Mutations in a nanobody against an ATP synthase subunit domain

A tyrosine, offering both an aromatic face and a hydroxyl, stood out among the strand residues of the site. It belonged to an ATP synthase F1 complex delta/epsilon subunit N-terminal domain-containing protein from Bacteria candidate phyla, the target of a 126-residue nanobody. All structures and effects on binding were computed, not measured.

Target sequence: MAEQPRFKVKVFSPYQTFYKGTALSLSAQNATGPFDVLFNHGNFFTLISPGIVRVDTGYDTVEIEVTRGIMRVADNNVTLFANV

Starting nanobody, numbered sequentially along the chain: DVQLVESGGGLVQAGGSLRLSCAASGFTFSDYNTYWGRQAPGKGREWVSGINGGGTAKAYASSVKGRFTISRDNAKNTLYLQMNNLKPEDTALYYCVKAPGLDSPVPEKPNDNDYWGQGTQVTVSS

Predicted structure:
């Protein structure tokens, strides 16, 4: 059985890192609606709308309630600077 | 002194619900991540669910996702675990755990060097 590929994720604020590690998927929302990030997602920069950002690590689910944020997706890395 | 006092355990039939509470004292509760761990008979300690100091970031082991909900009330210095749809494999001694401060991510694994409470027993009968 094939292992699902992983990408790196960091979600943080000036005061705390909420998650830093790898993920199978990340779900979030922007002005156009909900979206998902998987391995090899194209380069992408977006503002994040209020709601839950969810990270599936394959072993755990991490849920981060954000009020706003700035997300950058590139080179199998996701960086989210968020207000909570 | 740091104290963590768990309560709310008991005997429940499969499919039932319990709500665990943990009263924290001896430290500034909101400055620290916390988590629930558990230990079934004859097994090692297992991380169940964690939450950051502000209550805005939460993590769940896949075995409990969708059934358990972690929360905290910083005004009451209390950590909670709502456990729904309980299964016999959830039978364990459940511990409230003080994790490192907010400059660390919410833990996703148990660490015996964290401060663990004395635990509350949850027993789920079939």
């Amino acid at each position: 059985m094939a292992e699902q590929p992983r990408f790196k994720v960091k979600v943080f604020s000036p005061y705390q890192t909420f998650y830093k590690g790898t993920a199978l998927s990340l779900s979030a929302q922007n002005a156009t609606g909900p979206f998902d990030v998987l391995f090899n997602h194209g380069n992408f920069f977006t503002l994040i709308s209020p709601g839950i950002v969810r990270v599936d690590t394959g072993y755990d689910t991490v849920e981060i309630e954000v009020t706003r944020g700035i997300m950058r997706v590139a080179d199998n890395n996701v960086t989210l600077f968020a207000n909570v | 002194d740091v104290q963590l006092v768990e309560s709310g355990g008991g005997l429940v039939q499969a499919g039932g619900s319990l709500r665990l509470s943990c009263a924290a004292s001896g430290f500034t509760f909101s400055d620290y991540n916390t988590y629930w761990g558990r230990q079934a008979p004859g097994k090692g300690r297992e991380w169940v669910s964690g939450i950051n100091g502000g209550g805005t970031a939460k993590a769940y082991a896949s075995s409990v996702k969708g059934r358990f909900t972690i929360s905290r009330d910083n005004a009451k210095n209390t950590l909670y675990l709502q456990m729904n749809n309980l299964k016999p494999e959830d039978t364990a001694l459940y511990y409230c755990v003080k994790a490192p401060g907010l400059d660390s991510p919410v833990p996703e694994k148990p660490n015996d060097n964290d401060y663990w409470g004395q635990g509350t027993q949850v027993t789920v009968s079939s």

In the starting model, nanobody T56, K58, Y60 and S62 formed backbone hydrogen bonds with target E65, E63, T61 and Y59, respectively, as neighbouring strands do in a sheet. Nanobody N33 and N52 hydrogen-bonded to target Q16, while CDR3 reached target Q16, Y19 and D60. Each variant was made from, and compared with, the best nanobody so far, called the working design.

The first variant carried L102S and P110I, both in CDR3. L102 had rested against target Q16, and P110 had no steady target contact. Predicted binding was stronger, and this became the working design. S102 only grazed Q16, while nanobody P107 gained contact with target D60. A small polar residue may suit the glutamine's surroundings better than leucine, although position 110 could have acted through loop shape.

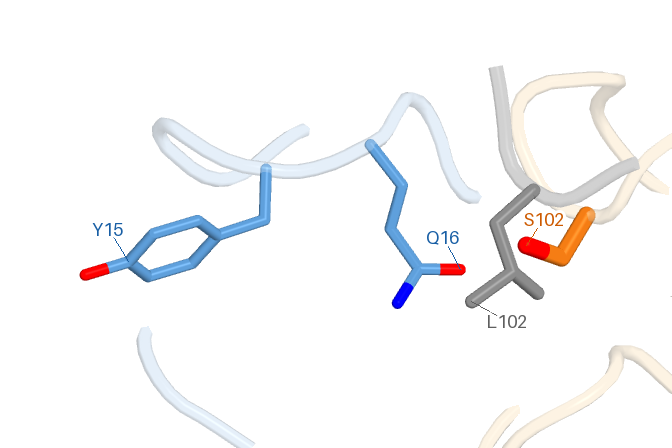
L102S, with the old side chain gray, the new one orange, and target Y15 and Q16 blue. In every panel, a dashed line is a polar contact in that particular model; the text goes by what most predictions agree on, which may be fewer bonds.

A57T in CDR2 was paired with P107E. A57 had packed against target F18, and P107 against target Y19 and D60. The calculation strongly disfavored the pair. No reliable pose emerged, so crowding of F18 by threonine and repulsion between glutamate and D60 remained conjectures.

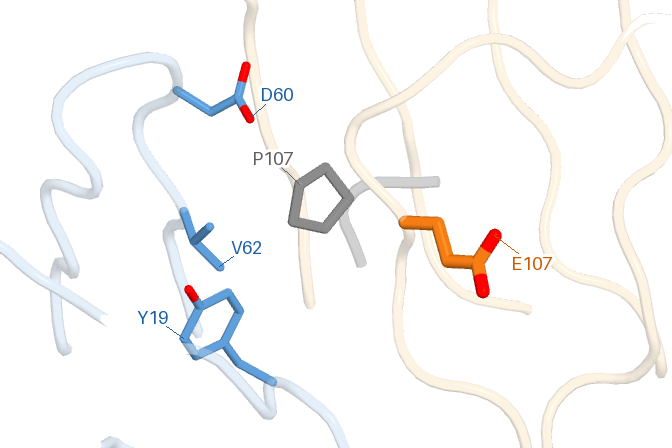
P107E laid onto the earlier design's pose, near target Y19, D60 and V62.

K58N and P105T changed a CDR2 residue whose backbone paired with target E63 and a CDR3 proline lying against target T17 and Y19. This variant was predicted to bind much more weakly. The model could not place it with confidence, leaving no contacts to explain the loss.

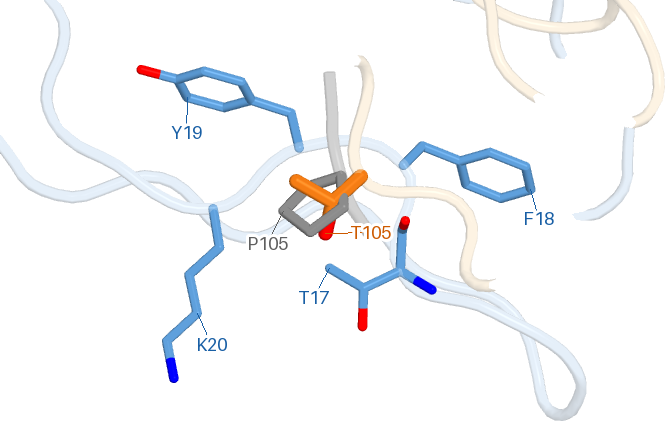
P105T laid onto the earlier design's pose, near target T17, F18, Y19 and K20.

S102L restored the original leucine where serine had grazed target Q16, and P107I replaced the proline on target Y19 and D60. The predicted effect was negative. I107 kept those contacts and added target V62, but nanobody P105 left target T17, and L102 hardly reached Q16. Proline restricts its own backbone, so removing it may have loosened the neighbouring loop.

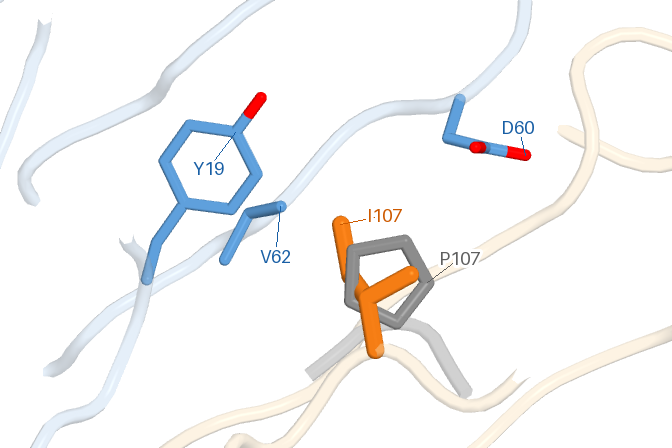
P107I beside target Y19, D60 and V62.

Next came T56H in CDR2 and V106A in CDR3. T56 had paired with the backbone of target E65 and touched target V84, while V106 had a backbone hydrogen bond with target F18. Predicted binding was weaker. H56 preserved the threonine's contacts, but A106 lost the F18 bond and nanobody P107 came away from target Y19 and D60, suggesting a disturbance in CDR3.

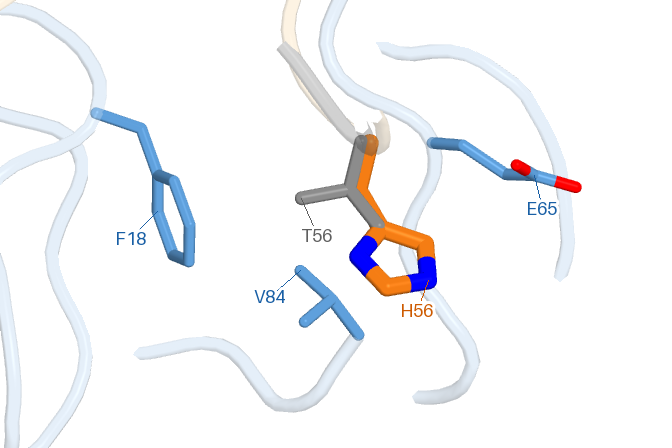
T56H beside target F18, E65 and V84.

T56I and P107V put branched hydrocarbons in place of the threonine at target E65 and V84 and the proline at target Y19 and D60. The variant was disfavored by the calculation. I56 held the same contacts, whereas V107 kept only D60. Nanobody P105 lost target T17 and V106 lost its bond to target F18, as though the loop had shifted.

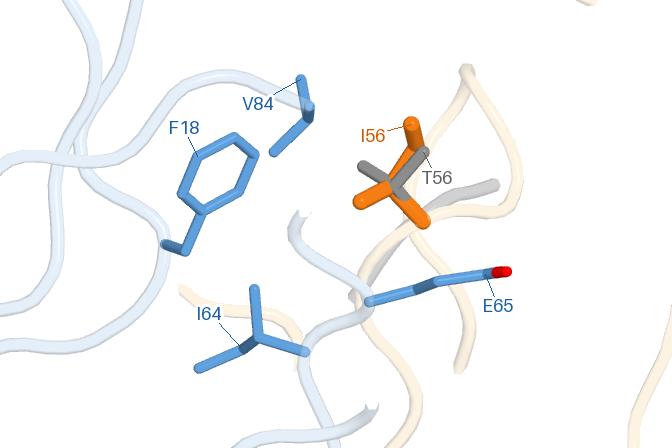
T56I with target F18, I64, E65 and V84.

T56Y and V106F introduced aromatic rings at positions whose backbones had bonded to target E65 and F18, respectively. The nanobody was predicted to bind more weakly. Y56 added a hydrogen bond to target Q16 and packing on F18, but nanobody N52 lost its own Q16 bond. F106 traded its backbone bond for contact with target V62, and the flanking prolines lost packing. The rings seemed to displace existing interactions.

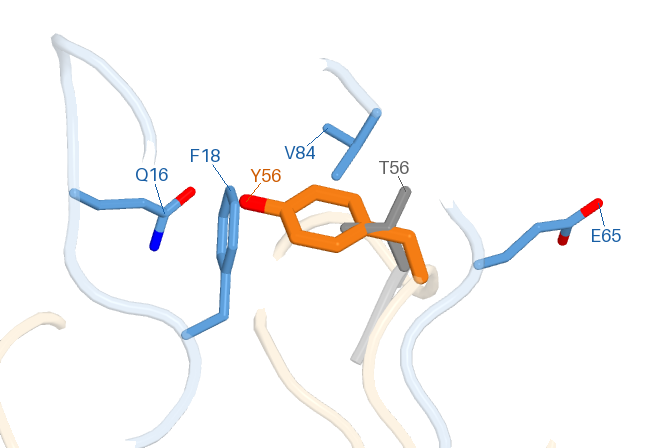
T56Y among target Q16, F18, E65 and V84.

P107V was then combined with N113Y, also in CDR3. The proline had touched target Y19 and D60, while N113 had no lasting target contact. The predicted effect was negative. Y113 stayed off the target, and V107 lay against target D60 and V62. The loop again lost its T17 packing and F18 bond on the target, pointing to P107V as the likely common cause.

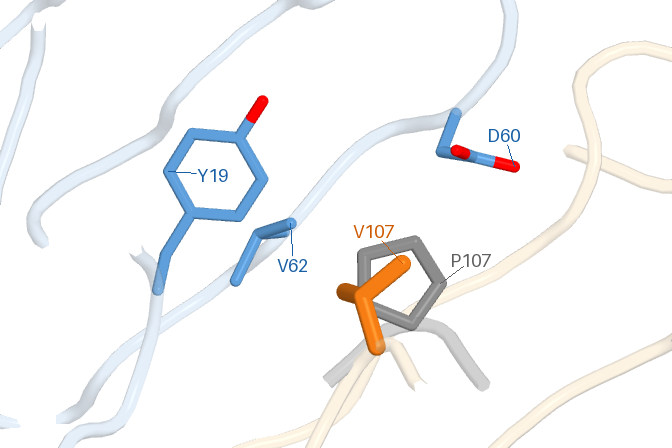
P107V beside target Y19, D60 and V62.

V106T and P107L altered adjacent residues, one bonded to the backbone of target F18 and the other seated on target Y19 and D60. Binding was computed to be weaker. T106 touched Y19 without making the backbone bond, and L107 merely brushed F18. The new packing apparently did not repay what was lost.

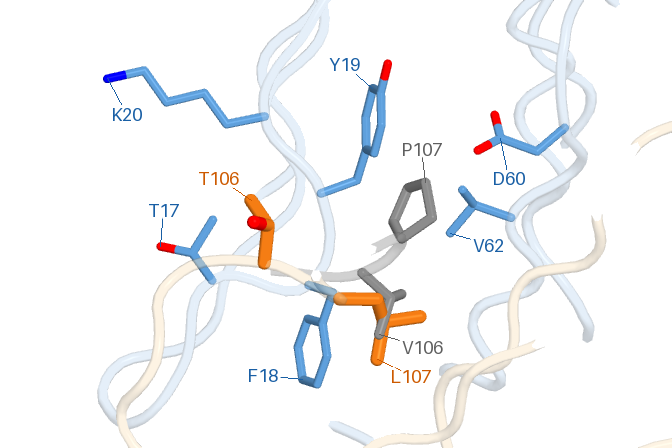
V106T and P107L with target F18, Y19, D60 and V62.

The same positions, with their contacts to target F18, Y19 and D60, next received V106Y and P107D. Predicted binding was far weaker. Y106 gave up the F18 bond and met target V62, D107 had no stable contact, and nanobody E108 moved close to D60. A more acidic loop probably suited this acidic part of the target poorly.

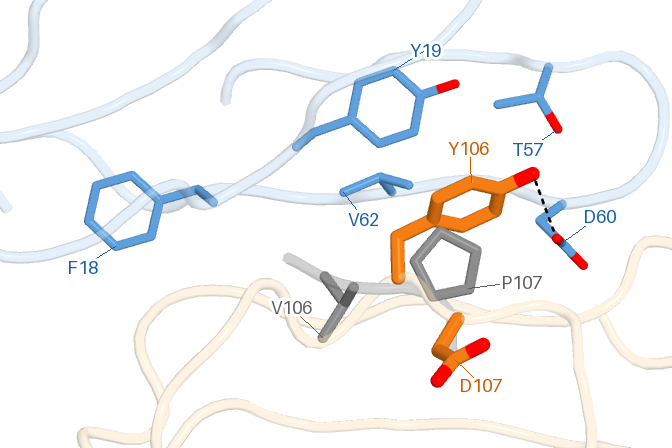
V106Y and P107D with target F18, Y19, D60 and V62.

In CDR2, N52P and K58L replaced the asparagine bonded to target Q16 and the lysine paired with the backbone of target E63. The predicted effect was strongly negative, and no dependable complex was obtained. Proline lacks asparagine's side-chain amide and might have distorted CDR2, but there were no contacts against which to check this.

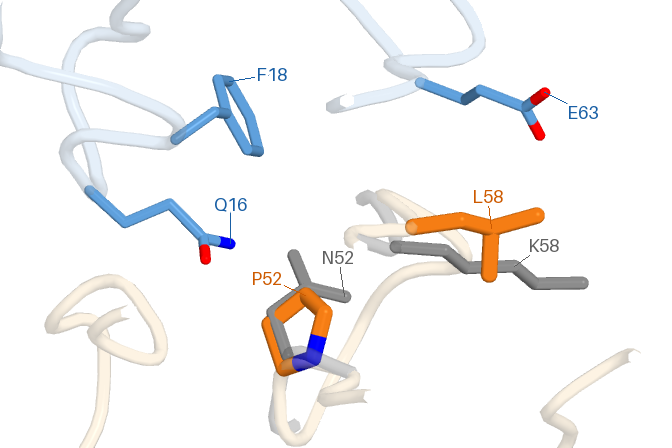
K58L and N52P laid onto the earlier design's pose, near target Q16, F18 and E63.

N52F and S102K both lay near target Q16, which N52 had hydrogen-bonded and S102 had lightly touched. The calculation disfavored this variant. F52 packed against target Q16 and F18, and K102 found no steady partner. Nanobody P105 and P107 lost packing, while E108 approached target Y19 and the like-charged D60. Both the missing hydrogen bond and the CDR3 rearrangement may have contributed.

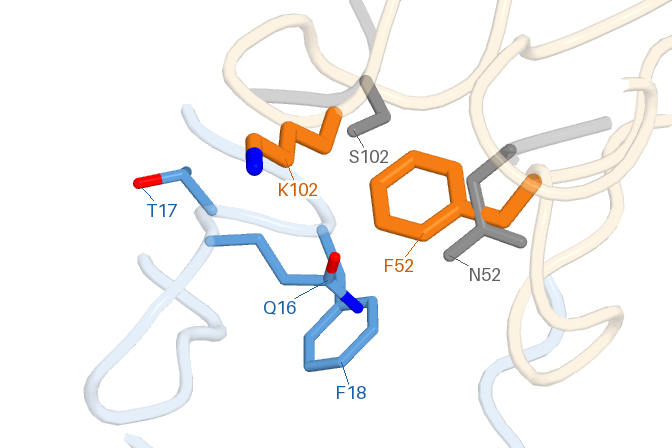
N52F and S102K around target Q16, T17 and F18.

S102D and P107G changed the serine at the edge of target Q16 and the proline on target Y19 and D60. The result was predicted to bind much more weakly. D102 made a backbone hydrogen bond to Q16, but G107 scarcely reached D60 and nanobody P105 lost target T17. Glycine offers neither proline's packing surface nor its rigidity, which plausibly outweighed the new bond.

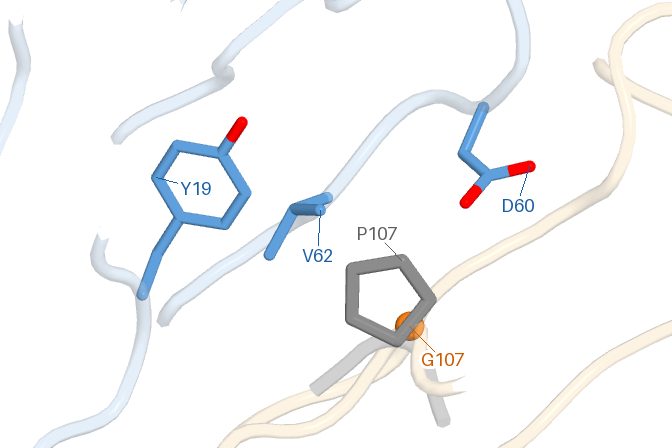
P107G beside target Y19, D60 and V62.

A59F and P107Y enlarged the CDR2 alanine facing target V62 and the proline facing target Y19 and D60. The pair was heavily disfavored by the calculation. Both rings retained the old contacts, and Y107 even added a hydrogen bond to D60, so the contacts did not explain the result.

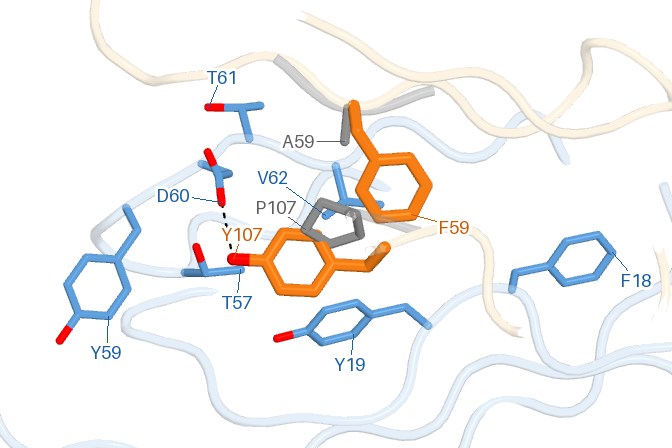
P107Y and A59F with target Y19, D60 and V62.

P105V and P107L replaced the prolines that shared target Y19, the first also touching target T17 and the second target D60. Predicted binding was weaker. L107 kept its contacts and added target V62, but V105 only skimmed the target strand, and nanobody V106 lost its bond to target F18. The loop probably sat less well along that strand.

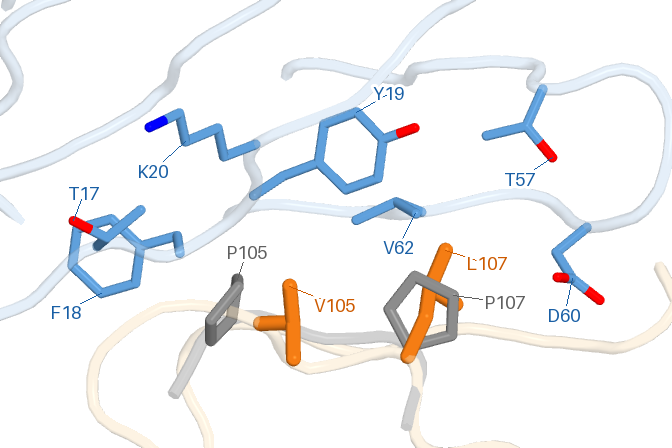
P107L and P105V with target T17, F18, Y19, K20, D60 and V62.

T56D accompanied P107F, at positions that had contacted target E65 and V84, and target Y19 and D60, respectively. The predicted effect was large and negative. D56 kept the backbone bond but lost V84. F107 lay on target Y19 and V62, while its neighbours lost their hold on target T17 and F18. A carboxylate near E65 may have added to the cost of disturbing CDR3.

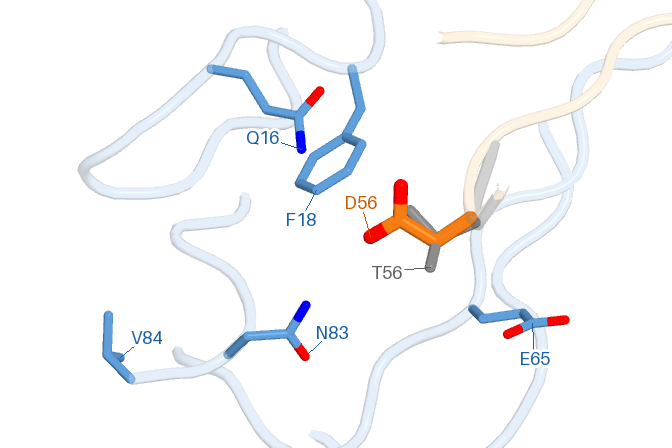
T56D near target F18, E65 and V84.

P105F and P107A put a large residue where proline had met target T17 and Y19, and a small one where proline had met target Y19 and D60. This variant was predicted to bind more weakly. F105 gained a backbone bond with T17, but nanobody V106 lost its bond with target F18, and A107 hardly touched D60. Exchanging backbone bonds seemingly left the lost packing uncompensated.

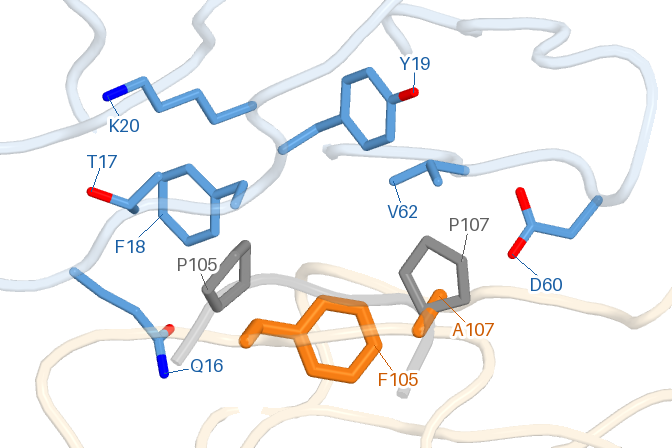
P105F and P107A with target T17, F18, Y19 and D60.

S104N and P105V changed a CDR3 serine that had only brushed target T17 and the proline on target T17 and Y19. The calculation favored the variant, and both mutations entered the working design. N104 paired with the backbone of T17, packed against Y19 and hydrogen-bonded to the backbone of target K20. V105 took over the bond with target F18 from nanobody V106, which now lay on Y19, and nanobody D103 bonded to the T17 backbone. Meanwhile, nanobody N52 lost target Q16 and P107 lost Y19. Valine has the backbone NH that proline lacks, which may have allowed closer strand pairing. P105V had made no such bond alongside P107L, so any benefit probably depended on N104, on keeping P107, or on both.

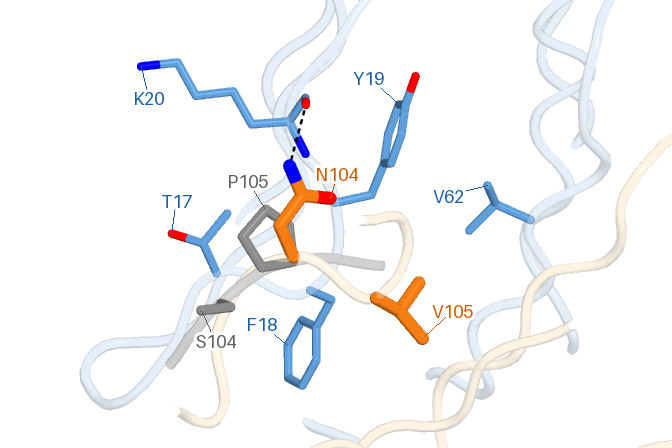
P105V and S104N along target T17, F18, Y19 and K20.

T56A and S102N replaced the threonine at target E65 and V84 and the serine that grazed target Q16 and T17. The nanobody was predicted to bind more tightly, and both mutations were kept. A56 retained the threonine's contacts, N102 hydrogen-bonded to Q16, and nanobody N52 regained its Q16 bond. Asparagine's longer reach and complementary amide offered a likely explanation, although neither mutation was tested alone.

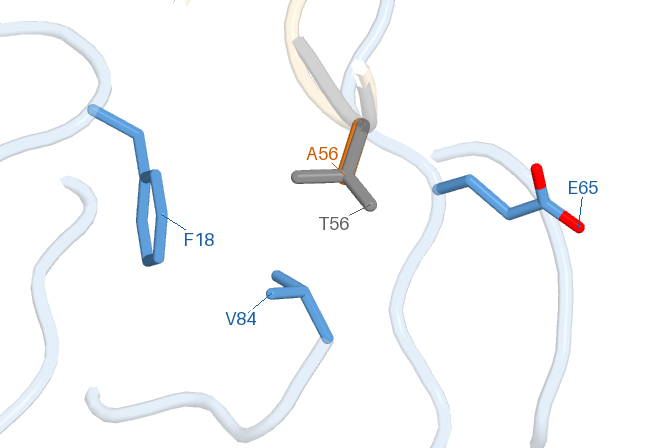
T56A beside target F18, E65 and V84.

That variant was the best overall. It carried T56A, L102N, S104N, P105V and P110I, had a confidently modelled interface, and was predicted to bind far more tightly than the starting nanobody.

Final sequence: DVQLVESGGGLVQAGGSLRLSCAASGFTFSDYNTYWGRQAPGKGREWVSGINGGGAAKAYASSVKGRFTISRDNAKNTLYLQMNNLKPEDTALYYCVKAPGNDNVVPEKINDNDYWGQGTQVTVSS

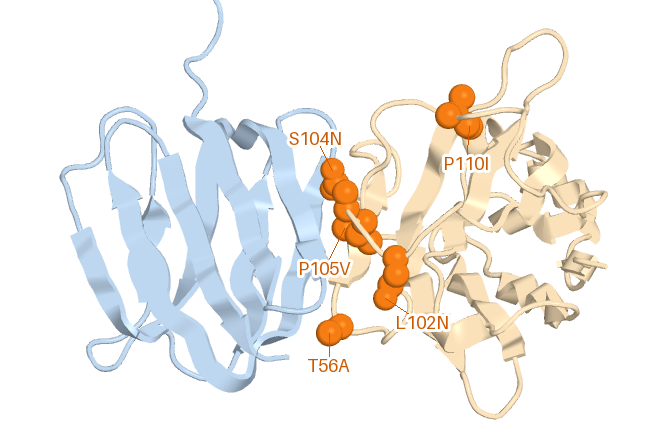
The whole final complex, with the target pale blue, the nanobody pale orange, and side chains that differ from the start as orange spheres.

The predictions favored a binder that paired its backbone with both the Q16 to K20 and Y59 to E65 stretches of the target. Nanobody A56, K58, Y60 and S62 followed the latter, supported by framework W47 on target D60 and K65 on target T61. Alanines at nanobody positions 56, 57 and 59 sufficed to pack against target V84, F18 and V62. Along the other stretch, the favored pattern was asparagine at nanobody positions 52 and 102 for target Q16, short polar D103 and N104 for the target backbone, V105 for backbone pairing with target F18, and hydrophobic V106 against target Y19.

The calculations also favored keeping nanobody V106 and P107. Every variant replacing either was disfavored, although P107 was not among the final contacts and may mainly have shaped the loop. Changes to avoid, on these predictions, were bulky residues at nanobody positions 52, 56 and 59, added acids near target D60 or E65, and side-chain packing gained at the expense of backbone hydrogen bonds. Because the mutations always came in pairs, each preference at a single position remained an inference.